Scientist: The target is an inclusion body protein from Flavobacterium, possibly just one domain of it: MADVIVTLHVDTSKISEKNVDSCSNFGQEPGISNEDFSTLAKVGDTIIWKGVSSSTPETDIVNITKVHHHSGNNVFKEDNMKGHGHPEKVSAAVKKDTNGNHETYTLFFTVYNGEKKRGGQYHIDPKLAINP

The starting binder is an antibody Fv: VH: DVQLQESGPSLVKPSQTLSLTCSVTGDSITRIELSWIRKFPGNRLEYMGYVNYGGNAKYNPSLKSRISITRDTSKNQYYLDLNSVTTEDTATYYCANKKGEYWGQGTLVTVSA VL: DIVLTQSPATLSVTPGNSVSLSCRASQSDSDLAHWYQQKSHESPRLLIKYNTFRESGIPSRFSGSGSGTDFTLSINSVETEDFGMYFCQQEKNGLATFGGGTKLEIK

In silico complex, binder last:
């Protein structure tokens, strides 16, 4: 049993609804898109999603507000896992494997420049693969 | 640009199997999850099921064991089989990616004696 | 099983006026709805995903709102090309359910 940390890095100085993919990453190798980024974990692990500002980490906040499952066998307890805390993070225990497949989920987040909310809500659709 | 196109017979007799093909261009179907949806006369939509990235299908329980959704990655095609059709299966059949971002043009299938 | 109830079933509007279309879910745990437009002889077209996110290429006069069990599609200043059917949709366990639709027609 382990905690698997997924950190979303966001250029909070430039992000908008039109450039989410170019203004964010999970620390993956160059050439791997956010949609192709896949988190590897095992049944019994806990996945923790958190966000940080890559441009302005001292003042800006990235809240992970929800993780939503929409394909394959749901590996978590429920379809929607809401964020908690300040900054908001999502924590979810892995209950089932993905039977050798990668599955897509949706990651929702909000951004604050200091105390001011920047834009509305944003989303990225990465993947996960869960081993027994 | 991903494009989807449904093909198959426009007329099927009751008790036969309805078989449709969804042909995909512009990407490999190994990167796609694909749904089948039908629209009945009277503008009601019914989600039939989908195939995930690994080729595993999940079906609307209302169709029970009558439905099969499969794919052939070498031909970049998906297939819908619906067994034991009745006139109530008359509908326009669509394939679409699971997120609903791009759809085929649809194909009308009439089930009639 | 999710049931999505759309109201009204038919909405007659003069171009230039604004309208709101309602979708109510039987269960609150889905929390997310999507909206599709289907014009005569066309395939469905995704307008709004995840309650509020307008799909690329969709005019800004379309907007979505709501959470829990109540969802709304708003069309500000309806144009003649907007007439047709509108469907809401939710997913549970990977399977979609569509509402019964609202027909938007010229008054």
């Amino acid at each position: 049993m382990a905690d698997v940390i997924v950190t979303l890095h966001v250029d909070t100085s430039k992000i908008s609804e039109k450039n989410v993919d170019s203004c964010s990453n999970f620390g993956q190798e160059p050439g791997i898109s956010n949609e192709d980024f896949s988190t590897l974990a095992k049944v019994g692990d806990t996945i923790i999603w958190k966000g940080v500002s890559s441009s302005t980490p001292e003042t800006d906040i990235v809240n992970i507000t929800k993780v939503h499952h929409h394909s394959g066998n749901n590996v978590f307890k429920e379809d929607n896992m809401k964020g908690h805390g300040h900054p908001e993070k999502v924590s979810a225990a892995v209950k089932k494997d993905t039977n050798g497949n990668h599955e897509t989920y949706t990651l929702f987040f909000t951004v604050y420049n200091g105390e001011k909310k920047r834009g509305g809500q944003y989303h990225i659709d990465p993947k996960l693969a869960i081993n027994p | 640009d991903v494009q989807l196109q449904e093909s198959g017979p426009s007329l099927v007799k009751p008790s036969q199997t309805l078989s449709l093909t969804c042909s995909v261009t512009g990407d490999s179907i190994t990167r796609i999850e694909l749904s089948w949806i039908r629209k009945f006369p009277g503008n009601r939509l019914e989600y039939m099921g989908y195939v995930n990235y690994g080729g595993n299908a999940k079906y609307n329980p209302s169709l029970k064991s009558r439905i099969s959704i499969t794919r052939d990655t070498s031909k970049n095609q998906y297939y819908l089989d619906l067994n034991s059709v009745t006139t109530e299966d008359t509908a326009t059949y669509y394939c679409a990616n699971k997120k609903g971002e791009y759809w085929g043009q649809g194909t009308l299938v009439t089930v009639s004696a | 099983d999710i049931v999505l109830t759309q109201s009204p079933a038919t909405l007659s509007v003069t171009p230039g006026n604004s309208v709101s279309l309602s979708c109510r879910a039987s269960q609150s745990d889905s929390d997310l709805a999507h909206w599709y437009q289907q014009k005569s002889h066309e395939s469905p077209r995704l307008l709004i995903k995840y309650n509020t996110f307008r799909e690329s290429g969709i005019p800004s006069r379309f907007s979505g709102s709501g959470s829990g069990t109540d969802f709304t599609l708003s069309i500000n200043s309806v144009e003649t090309e907007d007439f047709g059917m509108y469907f809401c949709q939710q997913e549970k366990n990977g399977l979609a359910t569509f509402g019964g639709g609202t027909k938007l027609e010229i008054k």

How does it sit?

Colleague: Every structure and outcome here is computed rather than measured. I number each chain sequentially and mark binder residues HC or LC, for heavy or light chain; unmarked residues are the target's.

HC Glu33, Tyr50 and Lys98 hydrogen-bond to the target's stretch from His70 to Gly72. HC Tyr53 lies against Thr104 and Lys127, while HC Lys99 forms a salt bridge with Asp125. LC Leu32, Tyr50 and Phe53 gather around Phe108 on the target's strands. LC Asp31 pairs with Lys66, and light-chain backbone groups bond to Asp79 and Asn80.

Scientist: Is LC E91D an upgrade?

Colleague: No, a predicted downgrade. The glutamate in CDR-L3 skims His68, His70 and Asp79, whereas the shorter aspartate only brushes His70. LC Ser30 also loses its backbone bond to Asn80. The charge is unchanged, so reach probably matters.

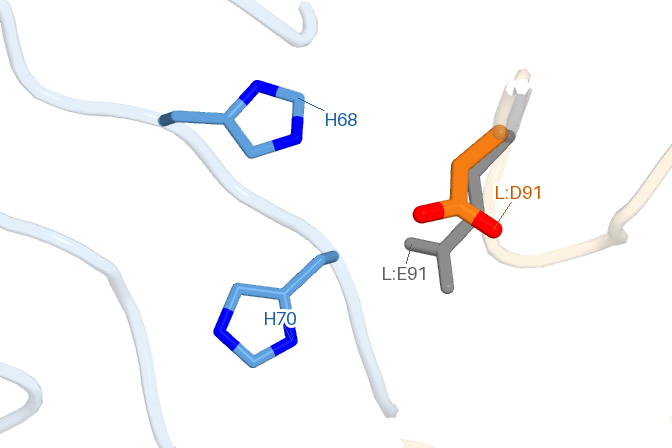
LC E91D near His68 and His70, with the old side chain gray, the new one orange and target residues blue. Throughout, dashed lines are the polar contacts of just the one model drawn; the discussion ignores those that don't recur across predictions.

Scientist: Would LC G94H hurt the binder's grip on the target?

Colleague: Yes, it is expected to weaken binding. This CDR-L3 glycine hardly meets His70. Histidine bonds to the backbone of His69, Ser71 and Gly72 and reaches Asn73 and Asn74. Ser71 gains packing from HC Glu33 but loses it from HC Lys98. The added contacts don't explain the decline.

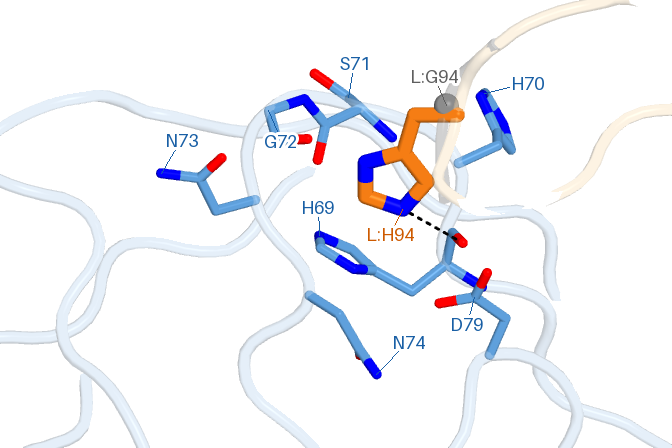
LC G94H beside the target stretch from His69 to Asn74.

Scientist: What happens to affinity when LC L32Y is introduced?

Colleague: Predicted affinity falls sharply. Leucine in CDR-L1 rests against His68 and Phe108. With tyrosine, no reliable binding arrangement emerges, so I can't describe its contacts. The ring may simply be too large for the space.

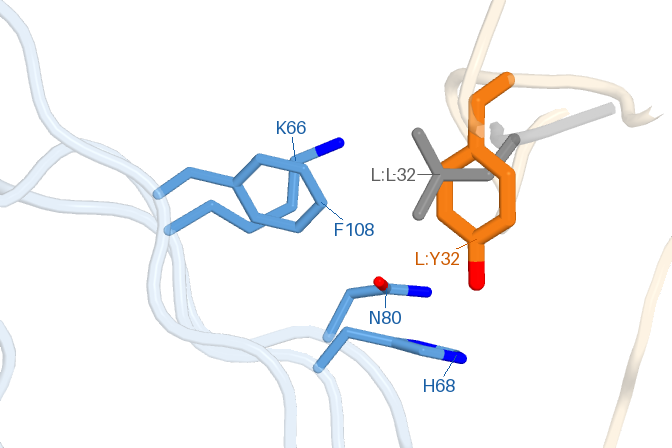
LC L32Y with Lys66, His68, Asn80 and Phe108.

Scientist: Would HC Y53F likely compromise the hold?

Colleague: Unlikely; the modelled hold tightens, and this mutant becomes the incumbent. Removing the hydroxyl costs a hydrogen bond to Thr104, but the CDR-H2 ring still lies against Thr104 and Lys127. Perhaps that bond never repays the cost of pulling the hydroxyl out of water.

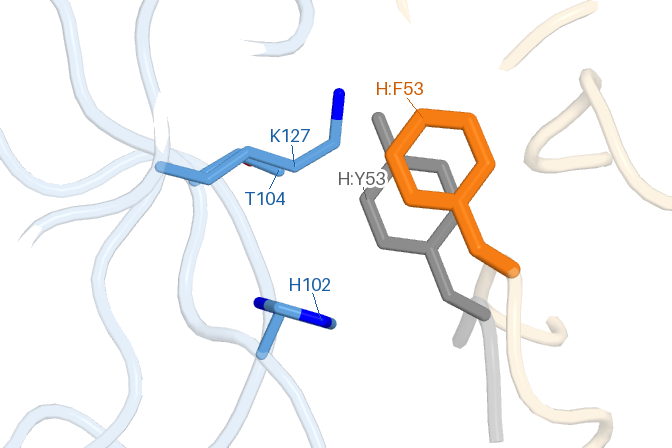
HC Y53F with His102, Thr104 and Lys127.

Scientist: Weaker or stronger: the binder with HC G54N?

Colleague: Neither, in the prediction. Glycine at this CDR-H2 position grazes Asn101, and asparagine settles against it more fully. That contact brings no clear benefit, so the incumbent keeps glycine.

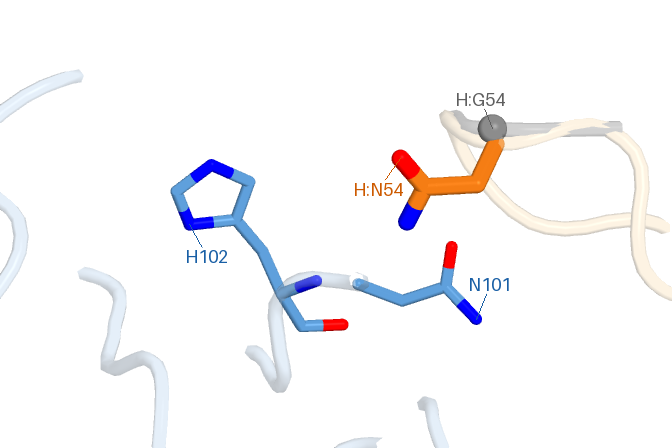
HC G54N near Asn101 and His102.

Scientist: With LC L32I, is binding tightened or loosened?

Colleague: Loosened, by the look of the model. Isoleucine meets His68 and Phe108 just as leucine does, so the contacts offer no explanation. It branches closer to the backbone, and taken with the tyrosine result, that suggests a site particular about shape.

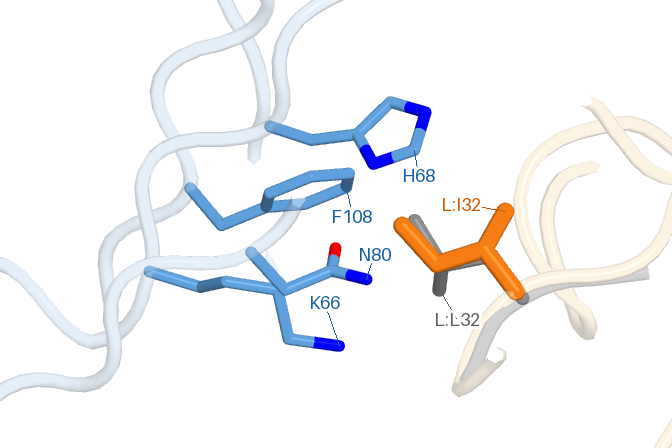
LC L32I with Lys66, His68, Asn80 and Phe108.

Scientist: Is HC K99D an upgrade?

Colleague: No, a computed downgrade. In the incumbent, this CDR-H3 lysine forms salt bridges with both Glu35 and Asp125. Aspartate loses both and only skirts His70, and HC Tyr50, Phe53 and Lys98 each shed a packing contact. A negative charge facing two acids is probably repelled.

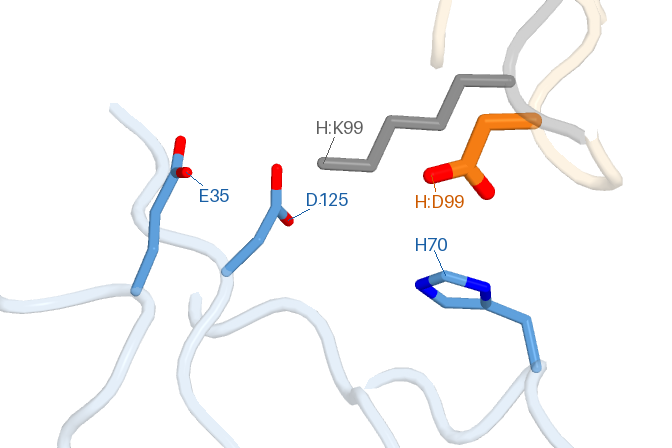
HC K99D with Glu35, His70 and Asp125.

Scientist: Would HC N52M hurt the grip?

Colleague: No, it is predicted to improve it. The asparagine in CDR-H2 has no lasting contact with the target, while methionine reaches Gly72. A glycine leaves its backbone exposed, and a flexible nonpolar side chain can plausibly lie along it. The incumbent now carries HC Met52 and Phe53.

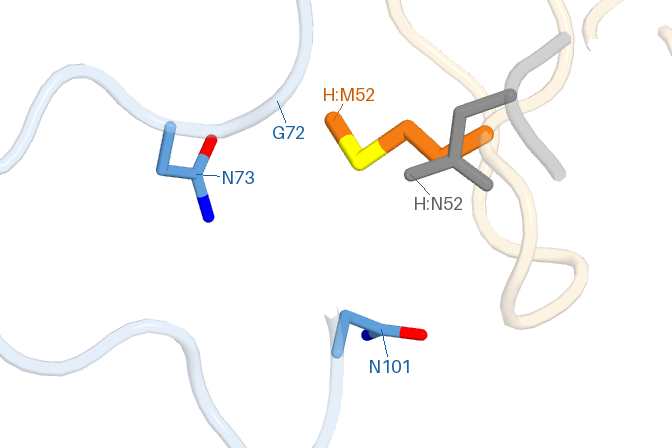
HC N52M with Gly72, Asn73 and Asn101.

Scientist: What does HC K99E do to affinity?

Colleague: Computed affinity drops steeply. The salt bridges to Glu35 and Asp125 disappear, and packing on His70 dwindles to a touch. HC Tyr50 loses contact with Ser71, HC Phe53 with Thr104, and LC Glu91 gives up a hydrogen bond to His70. Both acids fare poorly here despite their different lengths, which points to charge.

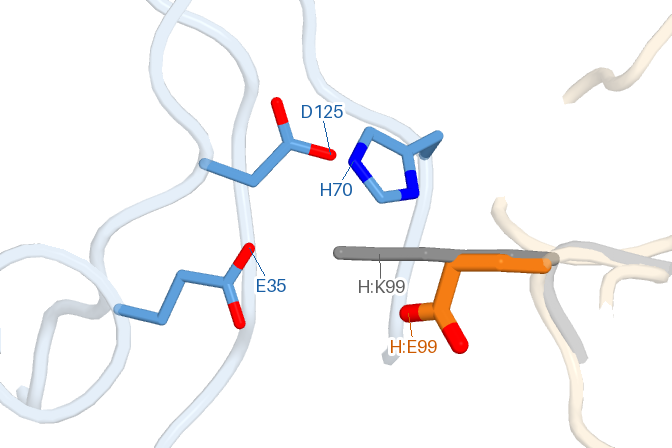
HC K99E with Glu35, His70 and Asp125.

Scientist: Would LC S30F likely compromise the hold?

Colleague: Unlikely; the predicted hold stays about the same. This CDR-L1 position trades a backbone hydrogen bond to Asn80 for a ring against Asp79. The loss and gain may cancel, and serine stays.

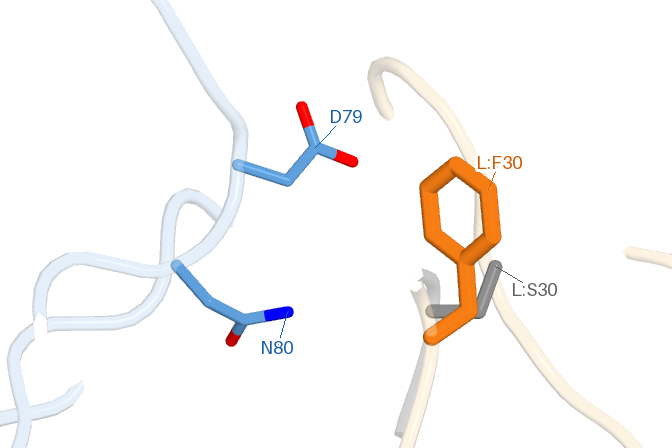
LC S30F beside Asp79 and Asn80.

Scientist: Weaker or stronger with LC G94Q?

Colleague: Weaker, according to the model. Where glycine just brushes His69 and His70, glutamine bonds to the His69 backbone and to Asp79, and presses against His70 and Ser71. As with histidine, the new contacts don't account for the result. The loop may need glycine's backbone freedom or its small size.

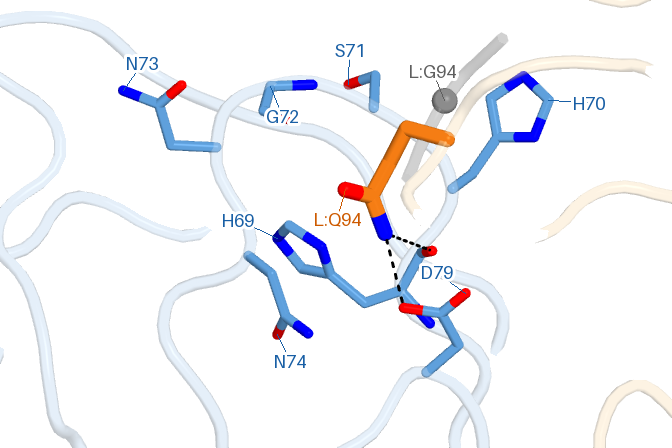
LC G94Q with Asp79 and the stretch from His69 to Asn74.

Scientist: With HC G54N on the present incumbent, is binding tightened or loosened?

Colleague: Tightened, the prediction suggests, and the mutation is carried forward. Glycine here already makes a backbone bond to Asn101; asparagine keeps it and adds packing. HC Met52 now touches Asn101 too, while HC Phe53 gains a backbone bond to it and contact with His102. The same mutation is neutral without HC Met52, so these neighbors seem to cooperate in seating CDR-H2.

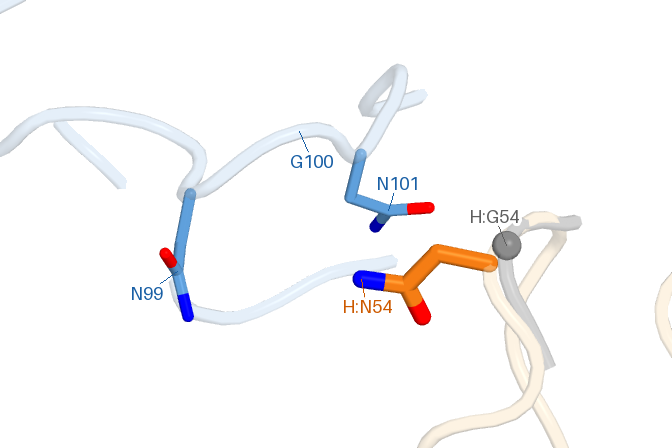
HC G54N beside Asn99, Gly100 and Asn101.

Scientist: Is HC F53I an upgrade?

Colleague: No, the model makes it a downgrade. Phenylalanine spans His102, Thr104 and Lys127 and bonds to Asn101 through its backbone. Isoleucine retains only a faint touch on Lys127, and HC Asn54 swaps its backbone bond to Asn101 for a side-chain one. Being nonpolar is apparently not enough without the ring's breadth.

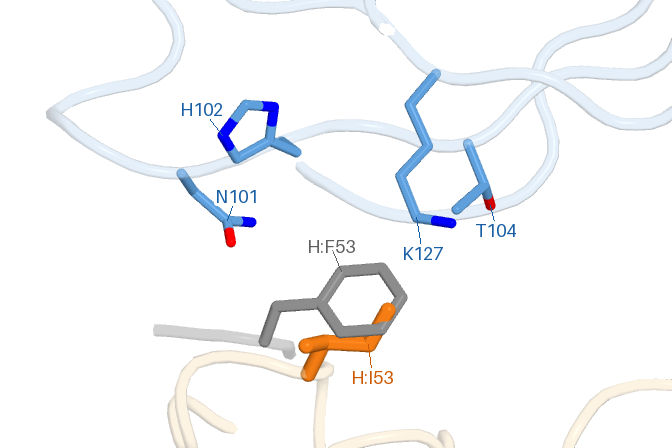
HC F53I with Asn101, His102, Thr104 and Lys127.

Scientist: Would HC K98E hurt the grip?

Colleague: Yes, binding is expected to weaken. This CDR-H3 lysine bonds to the His70 backbone and lies along His70 and Ser71. Glutamate bonds to His70 but loses that packing. HC Phe53 slips off His102 and Thr104, and HC Lys99 loses its bridge to Glu35. New hydrogen bonds from HC Lys58, LC Glu91 and LC Asn93 apparently fail to compensate.

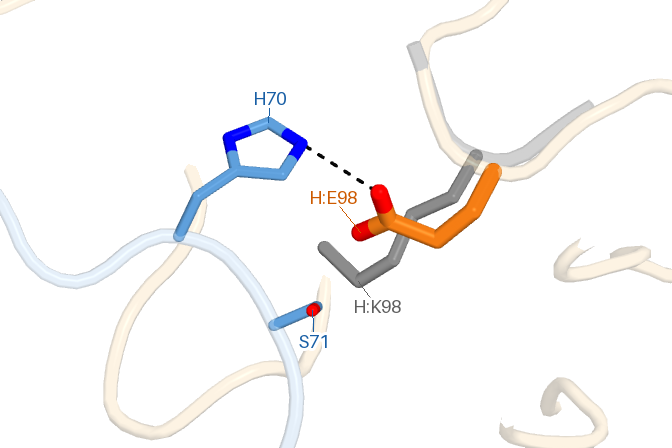
HC K98E beside His70 and Ser71.

Scientist: What happens to affinity with LC F53D?

Colleague: It falls in the prediction. The CDR-L2 ring covers Phe108, Gln121, Tyr122 and His123, whereas aspartate engages only Gln121, with a hydrogen bond and packing. HC Met52 and Phe53 also lose contacts around Asn101 and His102, though HC Asn54 gains a bond to Asn101. A small charged group is probably a poor cover for this largely aromatic patch.

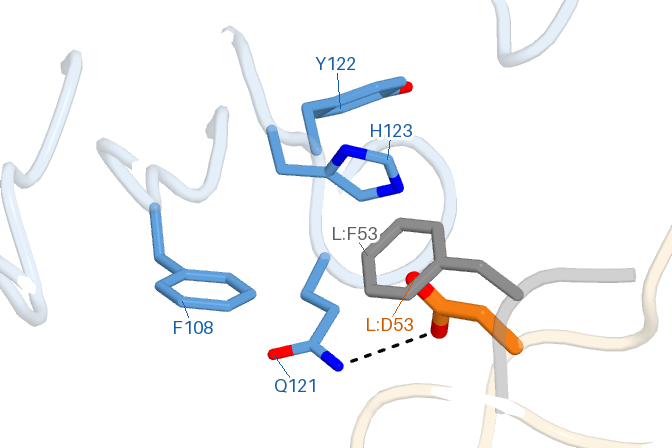
LC F53D with Phe108, Gln121, Tyr122 and His123.

Scientist: Which design is best overall?

Colleague: The one with HC N52M, Y53F and G54N, all in CDR-H2. It has a confidently modelled interface and is predicted to bind far better than the starting design: VH: DVQLQESGPSLVKPSQTLSLTCSVTGDSITRIELSWIRKFPGNRLEYMGYVMFNGNAKYNPSLKSRISITRDTSKNQYYLDLNSVTTEDTATYYCANKKGEYWGQGTLVTVSA VL: DIVLTQSPATLSVTPGNSVSLSCRASQSDSDLAHWYQQKSHESPRLLIKYNTFRESGIPSRFSGSGSGTDFTLSINSVETEDFGMYFCQQEKNGLATFGGGTKLEIK

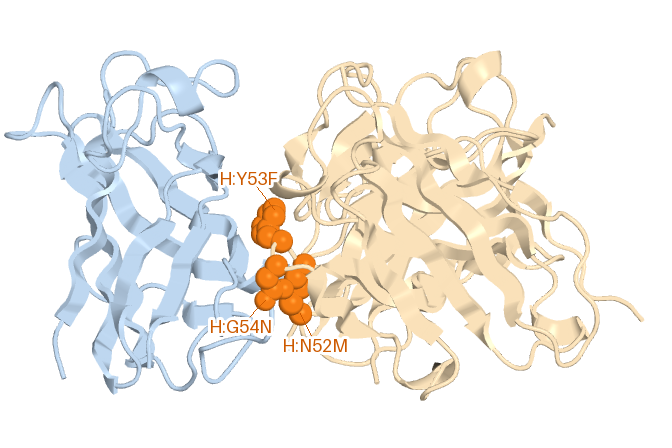
The whole final complex, with the target pale blue, the binder pale orange and the side chains that differ from the start as orange spheres.

Scientist: So what does this target want from a binder?

Colleague: The predictions favor a CDR-H2 that fits closely from Gly72 across to Lys127: methionine at HC 52, phenylalanine at HC 53 and, alongside that methionine, asparagine at HC 54 against Asn101. They favor lysines at HC 98 and 99, one along His70 and Ser71, the other between Glu35 and Asp125. Around Phe108, they prefer leucine at LC 32 and an aromatic ring at LC 53. CDR-L3 does best with glutamate at LC 91 and glycine at LC 94, while LC 30 tolerates serine or phenylalanine.

They argue against acids at HC 98, HC 99 or LC 53, isoleucine at HC 53, and tyrosine or isoleucine at LC 32. They also discourage shortening LC Glu91 or filling out LC Gly94, even when the larger side chain adds hydrogen bonds.